Researcher: The target is lactoylglutathione lyase: MKLGYTIVYVADVAASLDFFERAFGLKQRFLHESGGYGELETGATALAFAQHDVARSNLGCDYVAAGASASPLGMEIGLVTPDVSAAFEHAVKAGAEGLAPPVIKPWGQTVAYVRCPDGTLVELCTALD

The starting binder is: NDLEEARRLARGEPELELEMIDFLRRARWRRREAAASGGSSEARRRAERAIRRGARRMRRYLEEYRRIRASGSGEEAEERIRRLRESQ

The predicted pose of the binder on its target:
């Protein structure tokens, strides 16, 4: 078995792809002509987005949308960057909510958390160096 | 070694054990990333050096945490712990 993709169900796939590029520098890999599904260029496992109508049609039942929940859903996307303070600032300027500003962990990594406009919870961290 | 000492210092204190879990999972990611990036001996050595540096910082943090707790509890000790975390 392989982890092929992680899909966040969102109201506007193109807007989510655009936000992730502006905030985190993750390039769009693919956006279907319908606009219902798109992927970021994240290597072997795609980080992807599907429009609610597409997701509901395929799943066959309802779900709690990340963008409609009062709190972030209990999952996160971890992004590694050499400059967490810059990434946090870019994300907030791009429209994210700064949930936890950058702090240095006891072992030396800087870590921060934002909630994206589409509801996605993102952790920003430096690599151990 | 520093990692073994850090594990010992964290043992028995739930908050510190959670911090050790957090550090260890990030160290595991660092090793996987080094292997995925071609897996060269140099890349693996860089990852191990980074992990050793993190373990040393973690050990020093845990030693100070234990020292603060041994000297007292309550609001004053909590403020000292907060300052310790901010000074990293």
């Amino acid at each position: 078995m392989k982890l092929g993709y992680t899909i966040v169900y969102v109201a506007d796939v193109a807007a989510s792809l655009d936000f992730f590029e502006r905030a985190f520098g993750l390039k769009q890999r693919f956006l279907h002509e319908s606009g219902g599904y798109g992927e970021l260029e994240t290597g072997a496992t795609a980080l992807a987005f599907a429009q609610h109508d597409v997701a509901r049609s395929n799943l066959g039942c309802d779900y709690v949308a990340a963008g409609a929940s009062a709190s972030p859903l209990g999952m996160e996307i971890g992004l590694v960057t050499p400059d967490v303070s810059a990434a946090f600032e870019h994300a907030v300027k791009a429209g994210a909510e700064g949930l936890a500003p950058p702090v240095i962990k006891p072992w030396g990594q800087t870590v921060a958390y934002v909630r994206c406009p589409d509801g996605t919870l993102v952790e920003l961290c430096t690599a151990l160096d | 070694n520093d990692l073994e000492e850090a594990r010992r210092l964290a043992r028995g204190e739930p908050e510190l054990e959670l911090e050790m879990i957090d550090f260890l999972r990030r160290a595991r990611w660092r090793r996987r990333e080094a292997a995925a990036s071609g897996g060269s001996s140099e890349a693996r050595r860089r990852a191990e050096r980074a992990i050793r540096r993190g373990a040393r910082r973690m050990r020093r943090y845990l030693e100070e945490y234990r020292r603060i707790r041994a000297s007292g509890s309550g609001e004053e000790a909590e403020e000292r712990i907060r300052r310790l975390r901010e000074s990293q």

Modeller: All structures and binding effects here are model predictions, with no measurements behind them.

Researcher: The first trial changes the binder's glutamate 19 to aspartate, aspartate 22 to asparagine and methionine 58 to arginine. All lie against or near the target's Trp107, and Asp22 forms a salt bridge with its Lys105.

Modeller: The set is computed to be strongly unfavorable, and the binder cannot be placed reliably. Losing a charge pair or crowding an aromatic ring with arginine might be responsible, but the effects can't be separated.

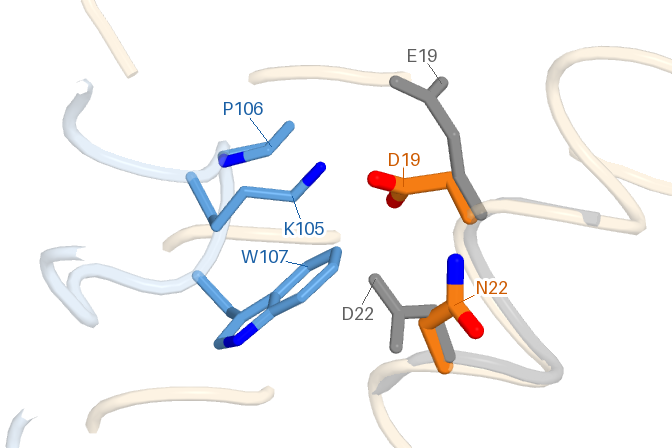
Aspartate 22 to asparagine and glutamate 19 to aspartate, overlaid on the earlier pose near Lys105 and Trp107, with old side chains gray, new ones orange and target residues blue. Only one of the repeated predictions is pictured each time, with dashes for its possible hydrogen bonds; the text follows the consensus of the predictions, so the two can differ.

Researcher: What about phenylalanine 23 to leucine? The ring rests against the target's Trp107 and Leu128.

Modeller: That is predicted to weaken binding greatly, leaving no dependable pose. Leucine is still hydrophobic, so the ring's size and flat shape probably matter.

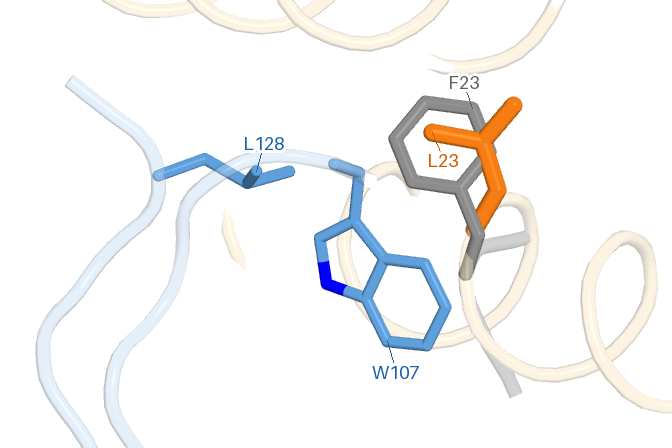
Phenylalanine 23 to leucine, overlaid on the earlier pose beside Trp107 and Leu128.

Researcher: Next come arginine 26 to serine, alanine 27 to leucine and glutamine 88 to tyrosine. On the target, Arg26 meets Trp107 and Gln109 and pairs with Glu123, Ala27 grazes Leu128, and Gln88 touches Ile104 and Pro106.

Modeller: Predicted binding is essentially unchanged, so the starting design stays. Ser26 touches the target's Leu128 and the binder's Trp29 reaches Ala127, perhaps offsetting the salt bridges lost at binder positions 22 and 26. Leu27 and Tyr88 find no new partners.

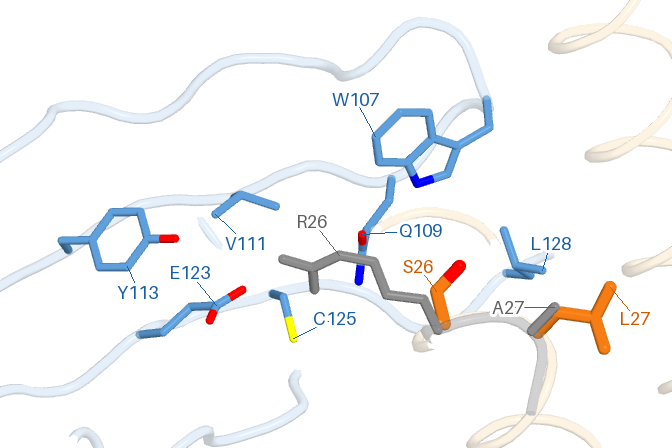
Arginine 26 to serine and alanine 27 to leucine, with Trp107, Gln109, Glu123 and Leu128.

Researcher: And arginine 85 to tyrosine, in the fourth helix? The arginine only skims the target's Ile104.

Modeller: This is expected to enhance affinity, and the variant becomes the current lead. Tyr85 hydrogen-bonds to the target's Lys105 and leans on Pro106, while the binder's Glu19 engages Lys105 and Trp107. Tyrosine likely suits this edge by offering both a ring for proline and a polar group.

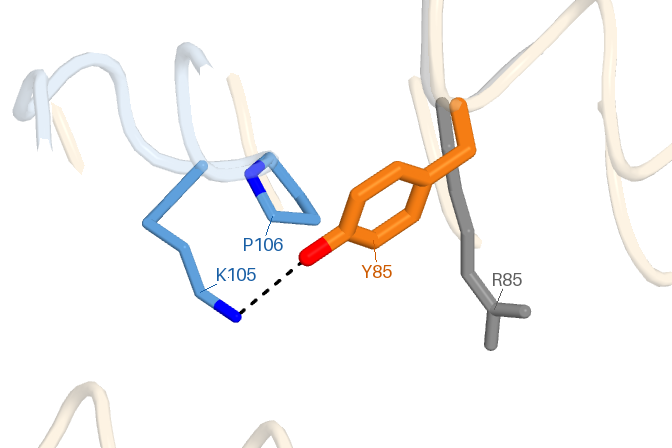
Arginine 85 to tyrosine beside Lys105 and Pro106.

Researcher: From there, take alanine 27 to valine, tyrosine 61 to asparagine and tyrosine 85 to proline. Ala27 is just within reach of the target's Leu128, both tyrosines touch Pro106, and Tyr85 bonds to Lys105.

Modeller: The result is a predicted loss. Asn61 and Pro85 still meet Pro106, but the hydrogen bond disappears and the binder's Gln88 leaves the target. Removing rings around Pro106 may be the cost, and proline could also disturb the helix.

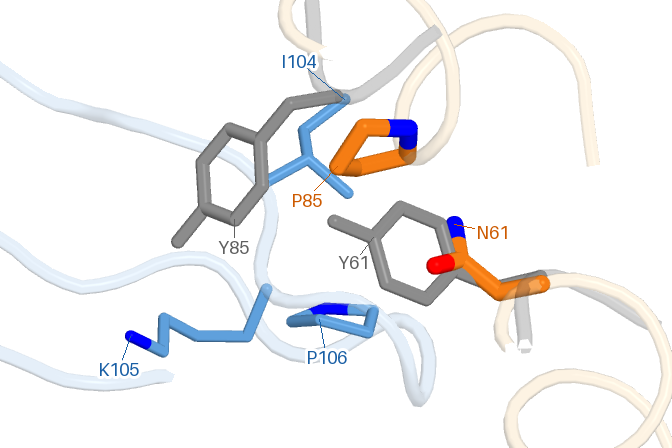
Tyrosine 85 to proline and tyrosine 61 to asparagine near Ile104, Lys105 and Pro106, with the old binder overlaid on the new pose.

Researcher: How does glutamate 19 to methionine fare? The glutamate pairs with the target's Lys105 and touches Trp107.

Modeller: Expected affinity stays about level, and the current lead stands. Met19 lies against Pro106 and Trp107, so nonpolar contact apparently compensates for the salt bridge.

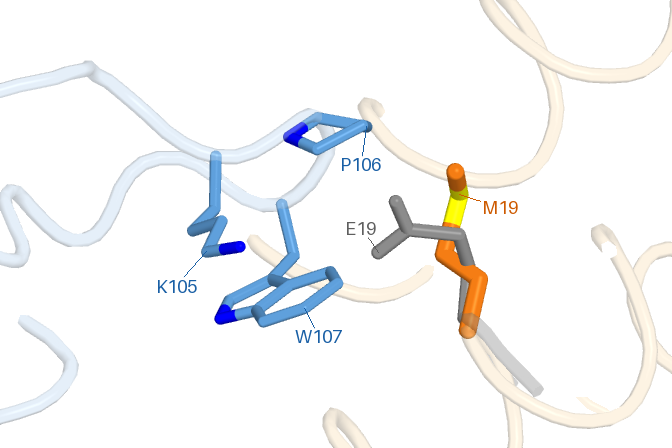
Glutamate 19 to methionine with Lys105, Pro106 and Trp107.

Researcher: Now glutamate 19 to glutamine, aspartate 22 to asparagine and glycine 54 to isoleucine. Glu19 has its bridge to the target's Lys105, and all three contact Trp107, the glycine only faintly.

Modeller: This variant is predicted to bind far more weakly, with no trustworthy placement. Neutralizing both acids near Lys105 could hurt, as could a branched side chain where glycine left room.

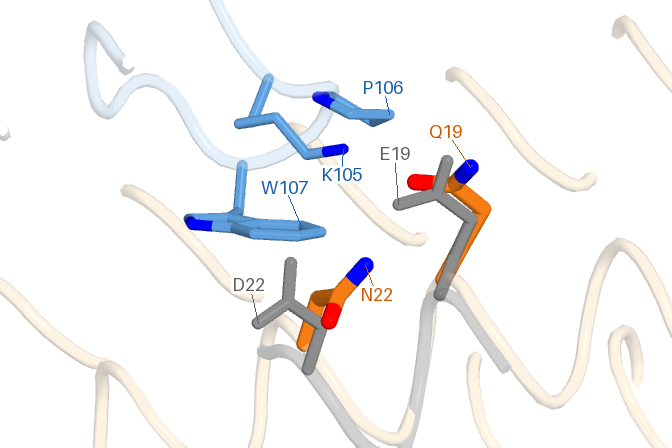
Glutamate 19 to glutamine and aspartate 22 to asparagine, overlaid on the earlier pose near Lys105 and Trp107.

Researcher: What of arginine 26 to methionine, alanine 50 to serine and tyrosine 85 to tryptophan? On the target, Arg26 contacts Trp107, Gln109 and Glu123, Ala50 meets Leu128 and Asp129, and Tyr85 holds Lys105 and Pro106.

Modeller: Together they are expected to reduce affinity sharply. Met26 touches Gln109 and Leu128 but cannot pair with Glu123, Trp85 lacks the hydrogen bond to Lys105, and Ser50 keeps the same neighbors. The lost polar interactions may contribute.

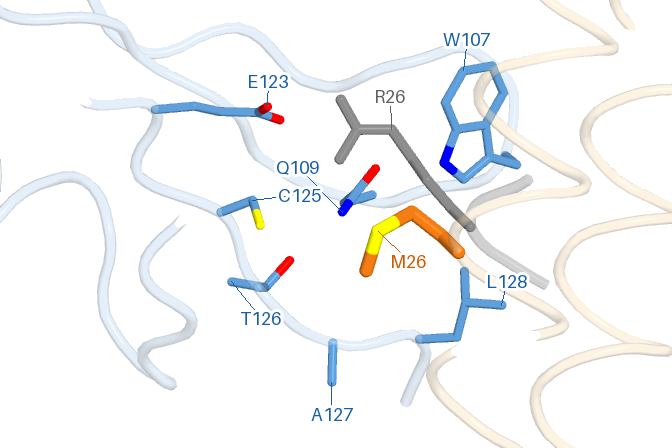
Arginine 26 to methionine among Trp107, Gln109, Glu123 and Leu128.

Researcher: Suppose we change only aspartate 22 to tryptophan. In the current lead it sits against the target's Trp107.

Modeller: A large predicted loss follows, and the pose becomes uncertain. This spot probably lacks room for so big a ring, and the acid may be useful near the target's Lys105.

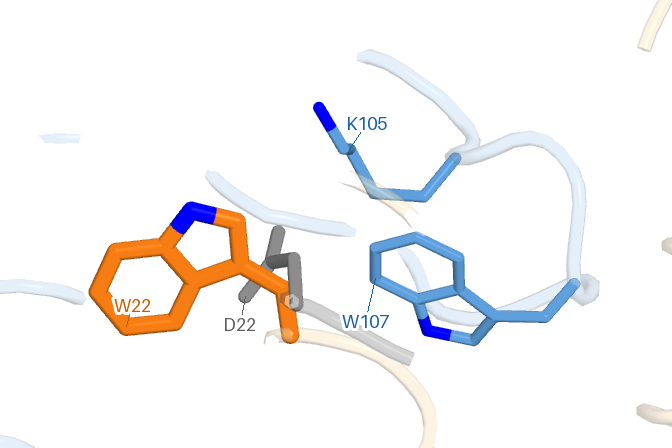
Aspartate 22 to tryptophan beside Lys105 and Trp107.

Researcher: And glutamate 19 to proline, at the residue that meets the target's Lys105 and Trp107?

Modeller: That substitution is computed to be highly unfavorable. Pro19 hardly reaches Trp107. Methionine gave up the same salt bridge at no apparent cost, so poor packing or strain in the helix is the likelier cause.

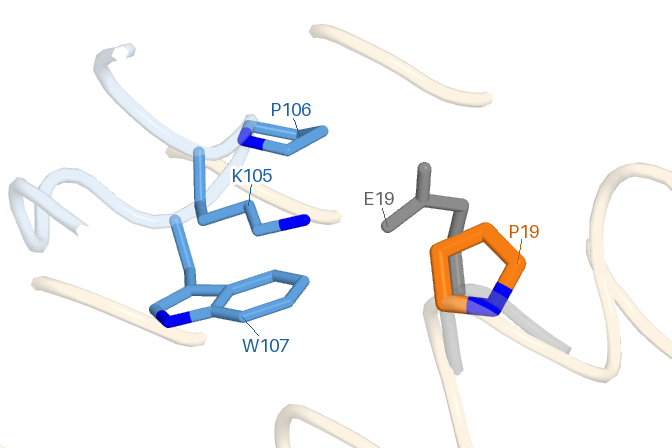
Glutamate 19 to proline near Lys105, Pro106 and Trp107.

Researcher: Consider arginine 30 to glutamine, arginine 57 to glutamate and methionine 58 to valine. Arg30 touches the target's Leu128 and hydrogen-bonds to its backbone. Arg57 and Met58 flank Trp107, with Arg57 also reaching Gly108.

Modeller: They are predicted to weaken binding considerably. Gln30 preserves the backbone bond, and Glu57 and Val58 still touch Trp107, though the Gly108 contact goes. Shorter side chains may cover the tryptophan less well, but the contacts don't explain so large a drop.

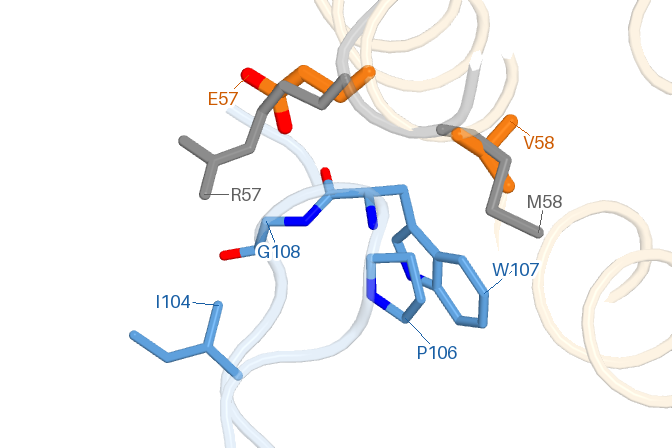
Arginine 57 to glutamate and methionine 58 to valine around Pro106, Trp107 and Gly108.

Researcher: Next are phenylalanine 23 to valine, alanine 50 to aspartate and tyrosine 61 to phenylalanine. On the target, Phe23 meets Trp107 and Leu128, Ala50 meets Leu128 and Asp129, and Tyr61 meets Pro106.

Modeller: Expected affinity falls steeply, and no convincing complex emerges. That fits the earlier cost of removing the binder's Phe23 ring, though Asp50 might also repel the target's Asp129.

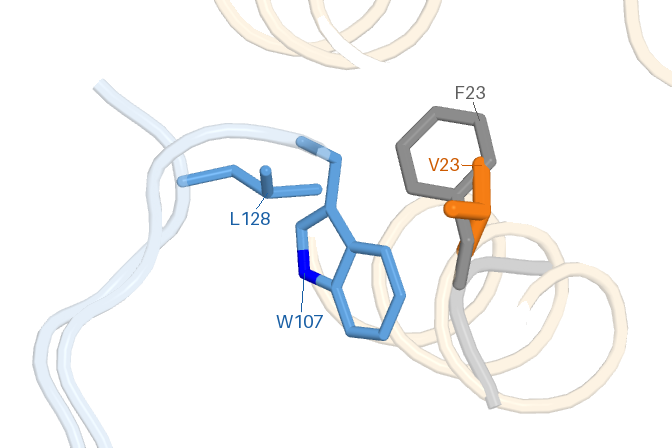
Phenylalanine 23 to valine, overlaid on the earlier pose beside Trp107 and Leu128.

Researcher: What happens with glutamate 19 to leucine, alanine 27 to valine and methionine 58 to phenylalanine? Glu19 pairs with the target's Lys105, both it and Met58 touch Trp107, and Ala27 brushes Leu128.

Modeller: The combination is predicted to bind more tightly and becomes the current lead. Leu19 rests on Trp107, and Phe58 covers Pro106 and Trp107 with a backbone-to-backbone hydrogen bond to Pro106. Val27 stays peripheral, while the binder's Arg26 gains a hydrogen bond to Gln109. A fuller hydrophobic lining around the target's loop is a plausible reason, though no substitution can be credited alone.

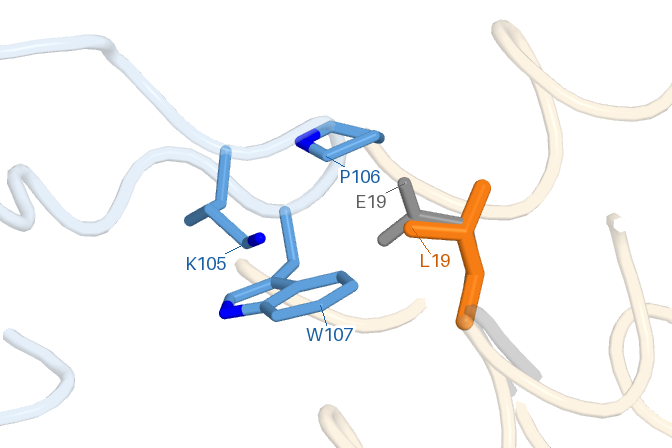
Glutamate 19 to leucine beside Lys105, Pro106 and Trp107.

Researcher: Then arginine 26 to serine, glycine 54 to alanine and tyrosine 61 to phenylalanine. Arg26 now contacts the target's Trp107, Gln109, Glu123 and Leu128. Gly54 skims Trp107, and Tyr61 lies on Pro106.

Modeller: This is a predicted gain, and all three carry forward into the current lead. Ser26 keeps the Gln109 hydrogen bond, and Phe61 stays on Pro106. The binder's Ser26, Val27 and Ala54 gather around Leu128 as Phe23 and Ala50 let go of it, and Trp29 reaches Ala127. A snugger fit there may outweigh the salt bridges lost at binder positions 22 and 26.

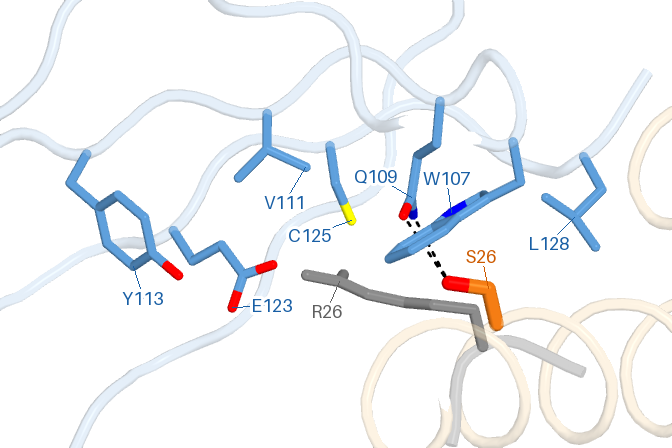
Arginine 26 to serine with Trp107, Gln109, Glu123 and Leu128.

Researcher: How about serine 26 to arginine, phenylalanine 61 to tyrosine and leucine 62 to alanine? Ser26 meets the target's Gln109 and Leu128, Phe61 meets Pro106, and Leu62 has no lasting target contact.

Modeller: These are computed to be unfavorable. Both salt bridges return, but the binder's Val27 loses Leu128 and its Trp29 loses Ala127. That packing may be worth more than the charge pairs, although Ala62 could also loosen the binder's own fold.

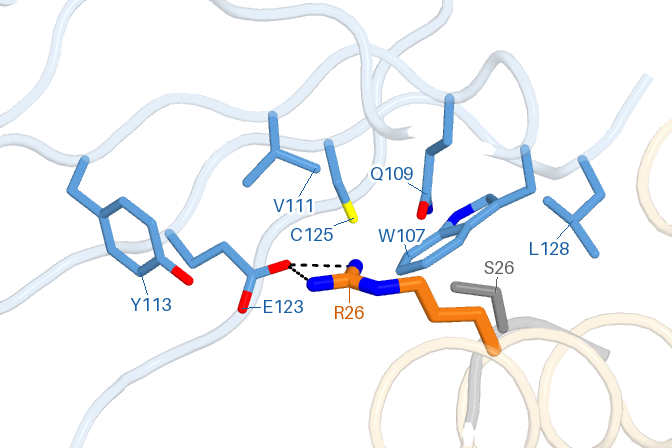
Serine 26 to arginine among Trp107, Gln109, Glu123 and Leu128.

Researcher: Take leucine 19 to arginine, phenylalanine 58 to threonine and phenylalanine 61 to tyrosine. All three touch the target's Pro106, and the first two also touch Trp107.

Modeller: Binding is predicted to be much weaker, with no well-defined pose. The substitutions probably strip hydrophobic cover from that loop, and Arg19 would bring positive charge near the target's Lys105.

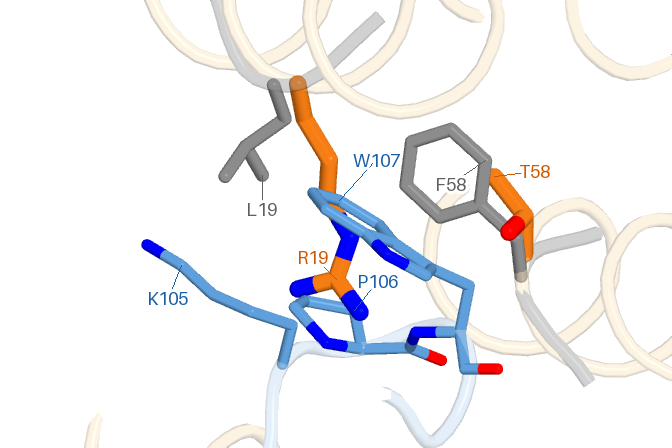
Leucine 19 to arginine and phenylalanine 58 to threonine, overlaid on the earlier pose near Lys105, Pro106 and Trp107.

Researcher: And leucine 19 to asparagine, arginine 30 to isoleucine and phenylalanine 61 to tyrosine? Leu19 lies against the target's Pro106 and Trp107, Arg30 bonds to the Leu128 backbone, and Phe61 touches Pro106.

Modeller: That trial is expected to reduce affinity. Asn19 keeps only Trp107, and Ile30 touches Leu128 but has no side-chain donor for the hydrogen bond. Either loss could matter, even though the binder's Tyr85 regains its bond to Lys105.

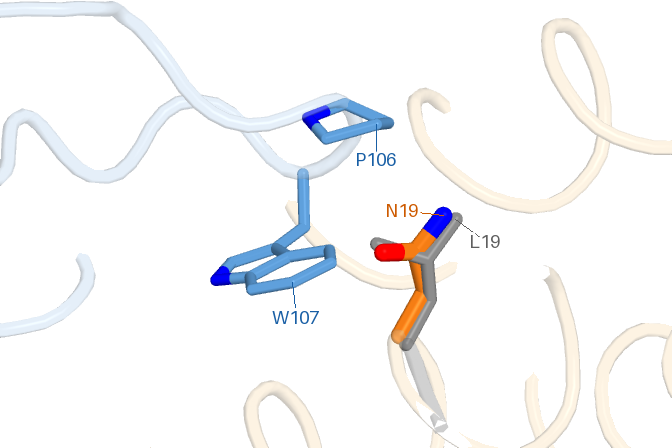
Leucine 19 to asparagine beside Pro106 and Trp107.

Researcher: What about arginine 53 to glutamate, arginine 57 to isoleucine and phenylalanine 61 to arginine? On the target, Arg53 grazes Asp129, Arg57 lies along Trp107 and Gly108, and Phe61 covers Pro106.

Modeller: The predicted loss is large, and the binder's position is unresolved. Glu53 might repel Asp129, while the other substitutions remove a long side chain and a ring that seem to cradle the target's loop.

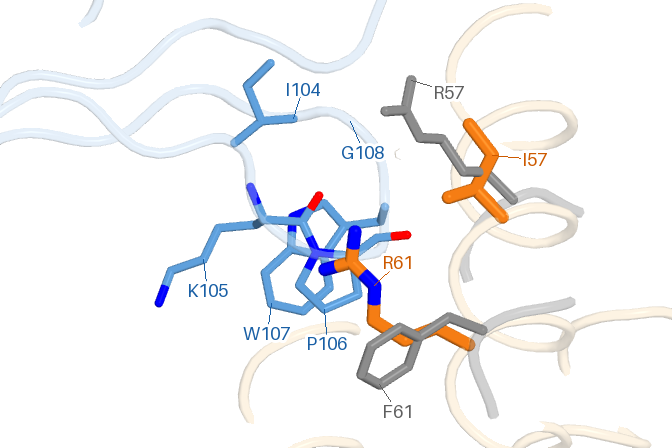
Arginine 57 to isoleucine and phenylalanine 61 to arginine, overlaid on the earlier pose near Pro106, Trp107 and Gly108.

Researcher: And serine 26 to leucine? The serine hydrogen-bonds to the target's Gln109 and touches Leu128.

Modeller: It is predicted to weaken binding substantially. Leu26 meets both residues but loses the hydrogen bond, and the binder's Ala50 replaces Val27 against Leu128. Methionine also featured in a predicted loss here, whereas serine and arginine can both bond to Gln109, so this site seems to want polarity.

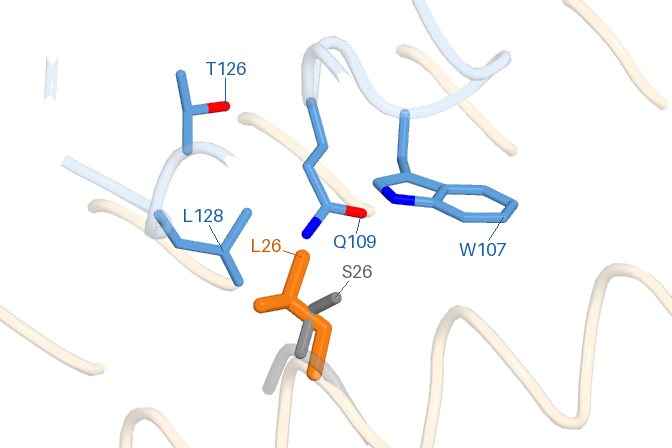
Serine 26 to leucine among Trp107, Gln109, Thr126 and Leu128.

Researcher: Which design comes out best overall?

Modeller: The current lead, which has a confidently modelled interface and is predicted to bind far more tightly than the start. It carries Leu19, Ser26, Val27, Ala54, Phe58, Phe61 and Tyr85: NDLEEARRLARGEPELELLMIDFLRSVRWRRREAAASGGSSEARRRAERAIRRAARRFRRFLEEYRRIRASGSGEEAEERIRRLYESQ

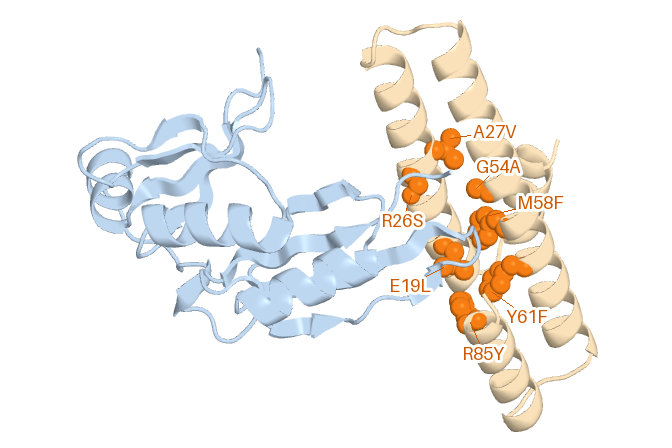
The final complex, with the target pale blue, the binder pale orange and side chains that differ from the start as orange spheres.

Researcher: So what does this target want from a binder?

Modeller: The predictions favor hydrophobic cover for the target's Pro106 and Trp107, supplied by the binder's Leu19, Phe23, Phe58 and Phe61, with Asp22 and the long Arg57 alongside. Tyr85 helped when introduced, though it has no steady contact in the final model.

Around the target's Leu128, they favor compact binder residues such as Val27 and Ala54, with hydrogen bonds from Ser26 to Gln109 and from Arg30 to the Leu128 backbone. The binder's Arg25 pairs with Glu123 and its Trp29 meets Val80 and Ala127, but neither was varied.

The clearest things to avoid in the binder are proline at 19, tryptophan at 22, losing the ring at 23 and leucine at 26. Small or charged residues at 58 and 61 also look unfavorable, though that evidence comes only from combined substitutions.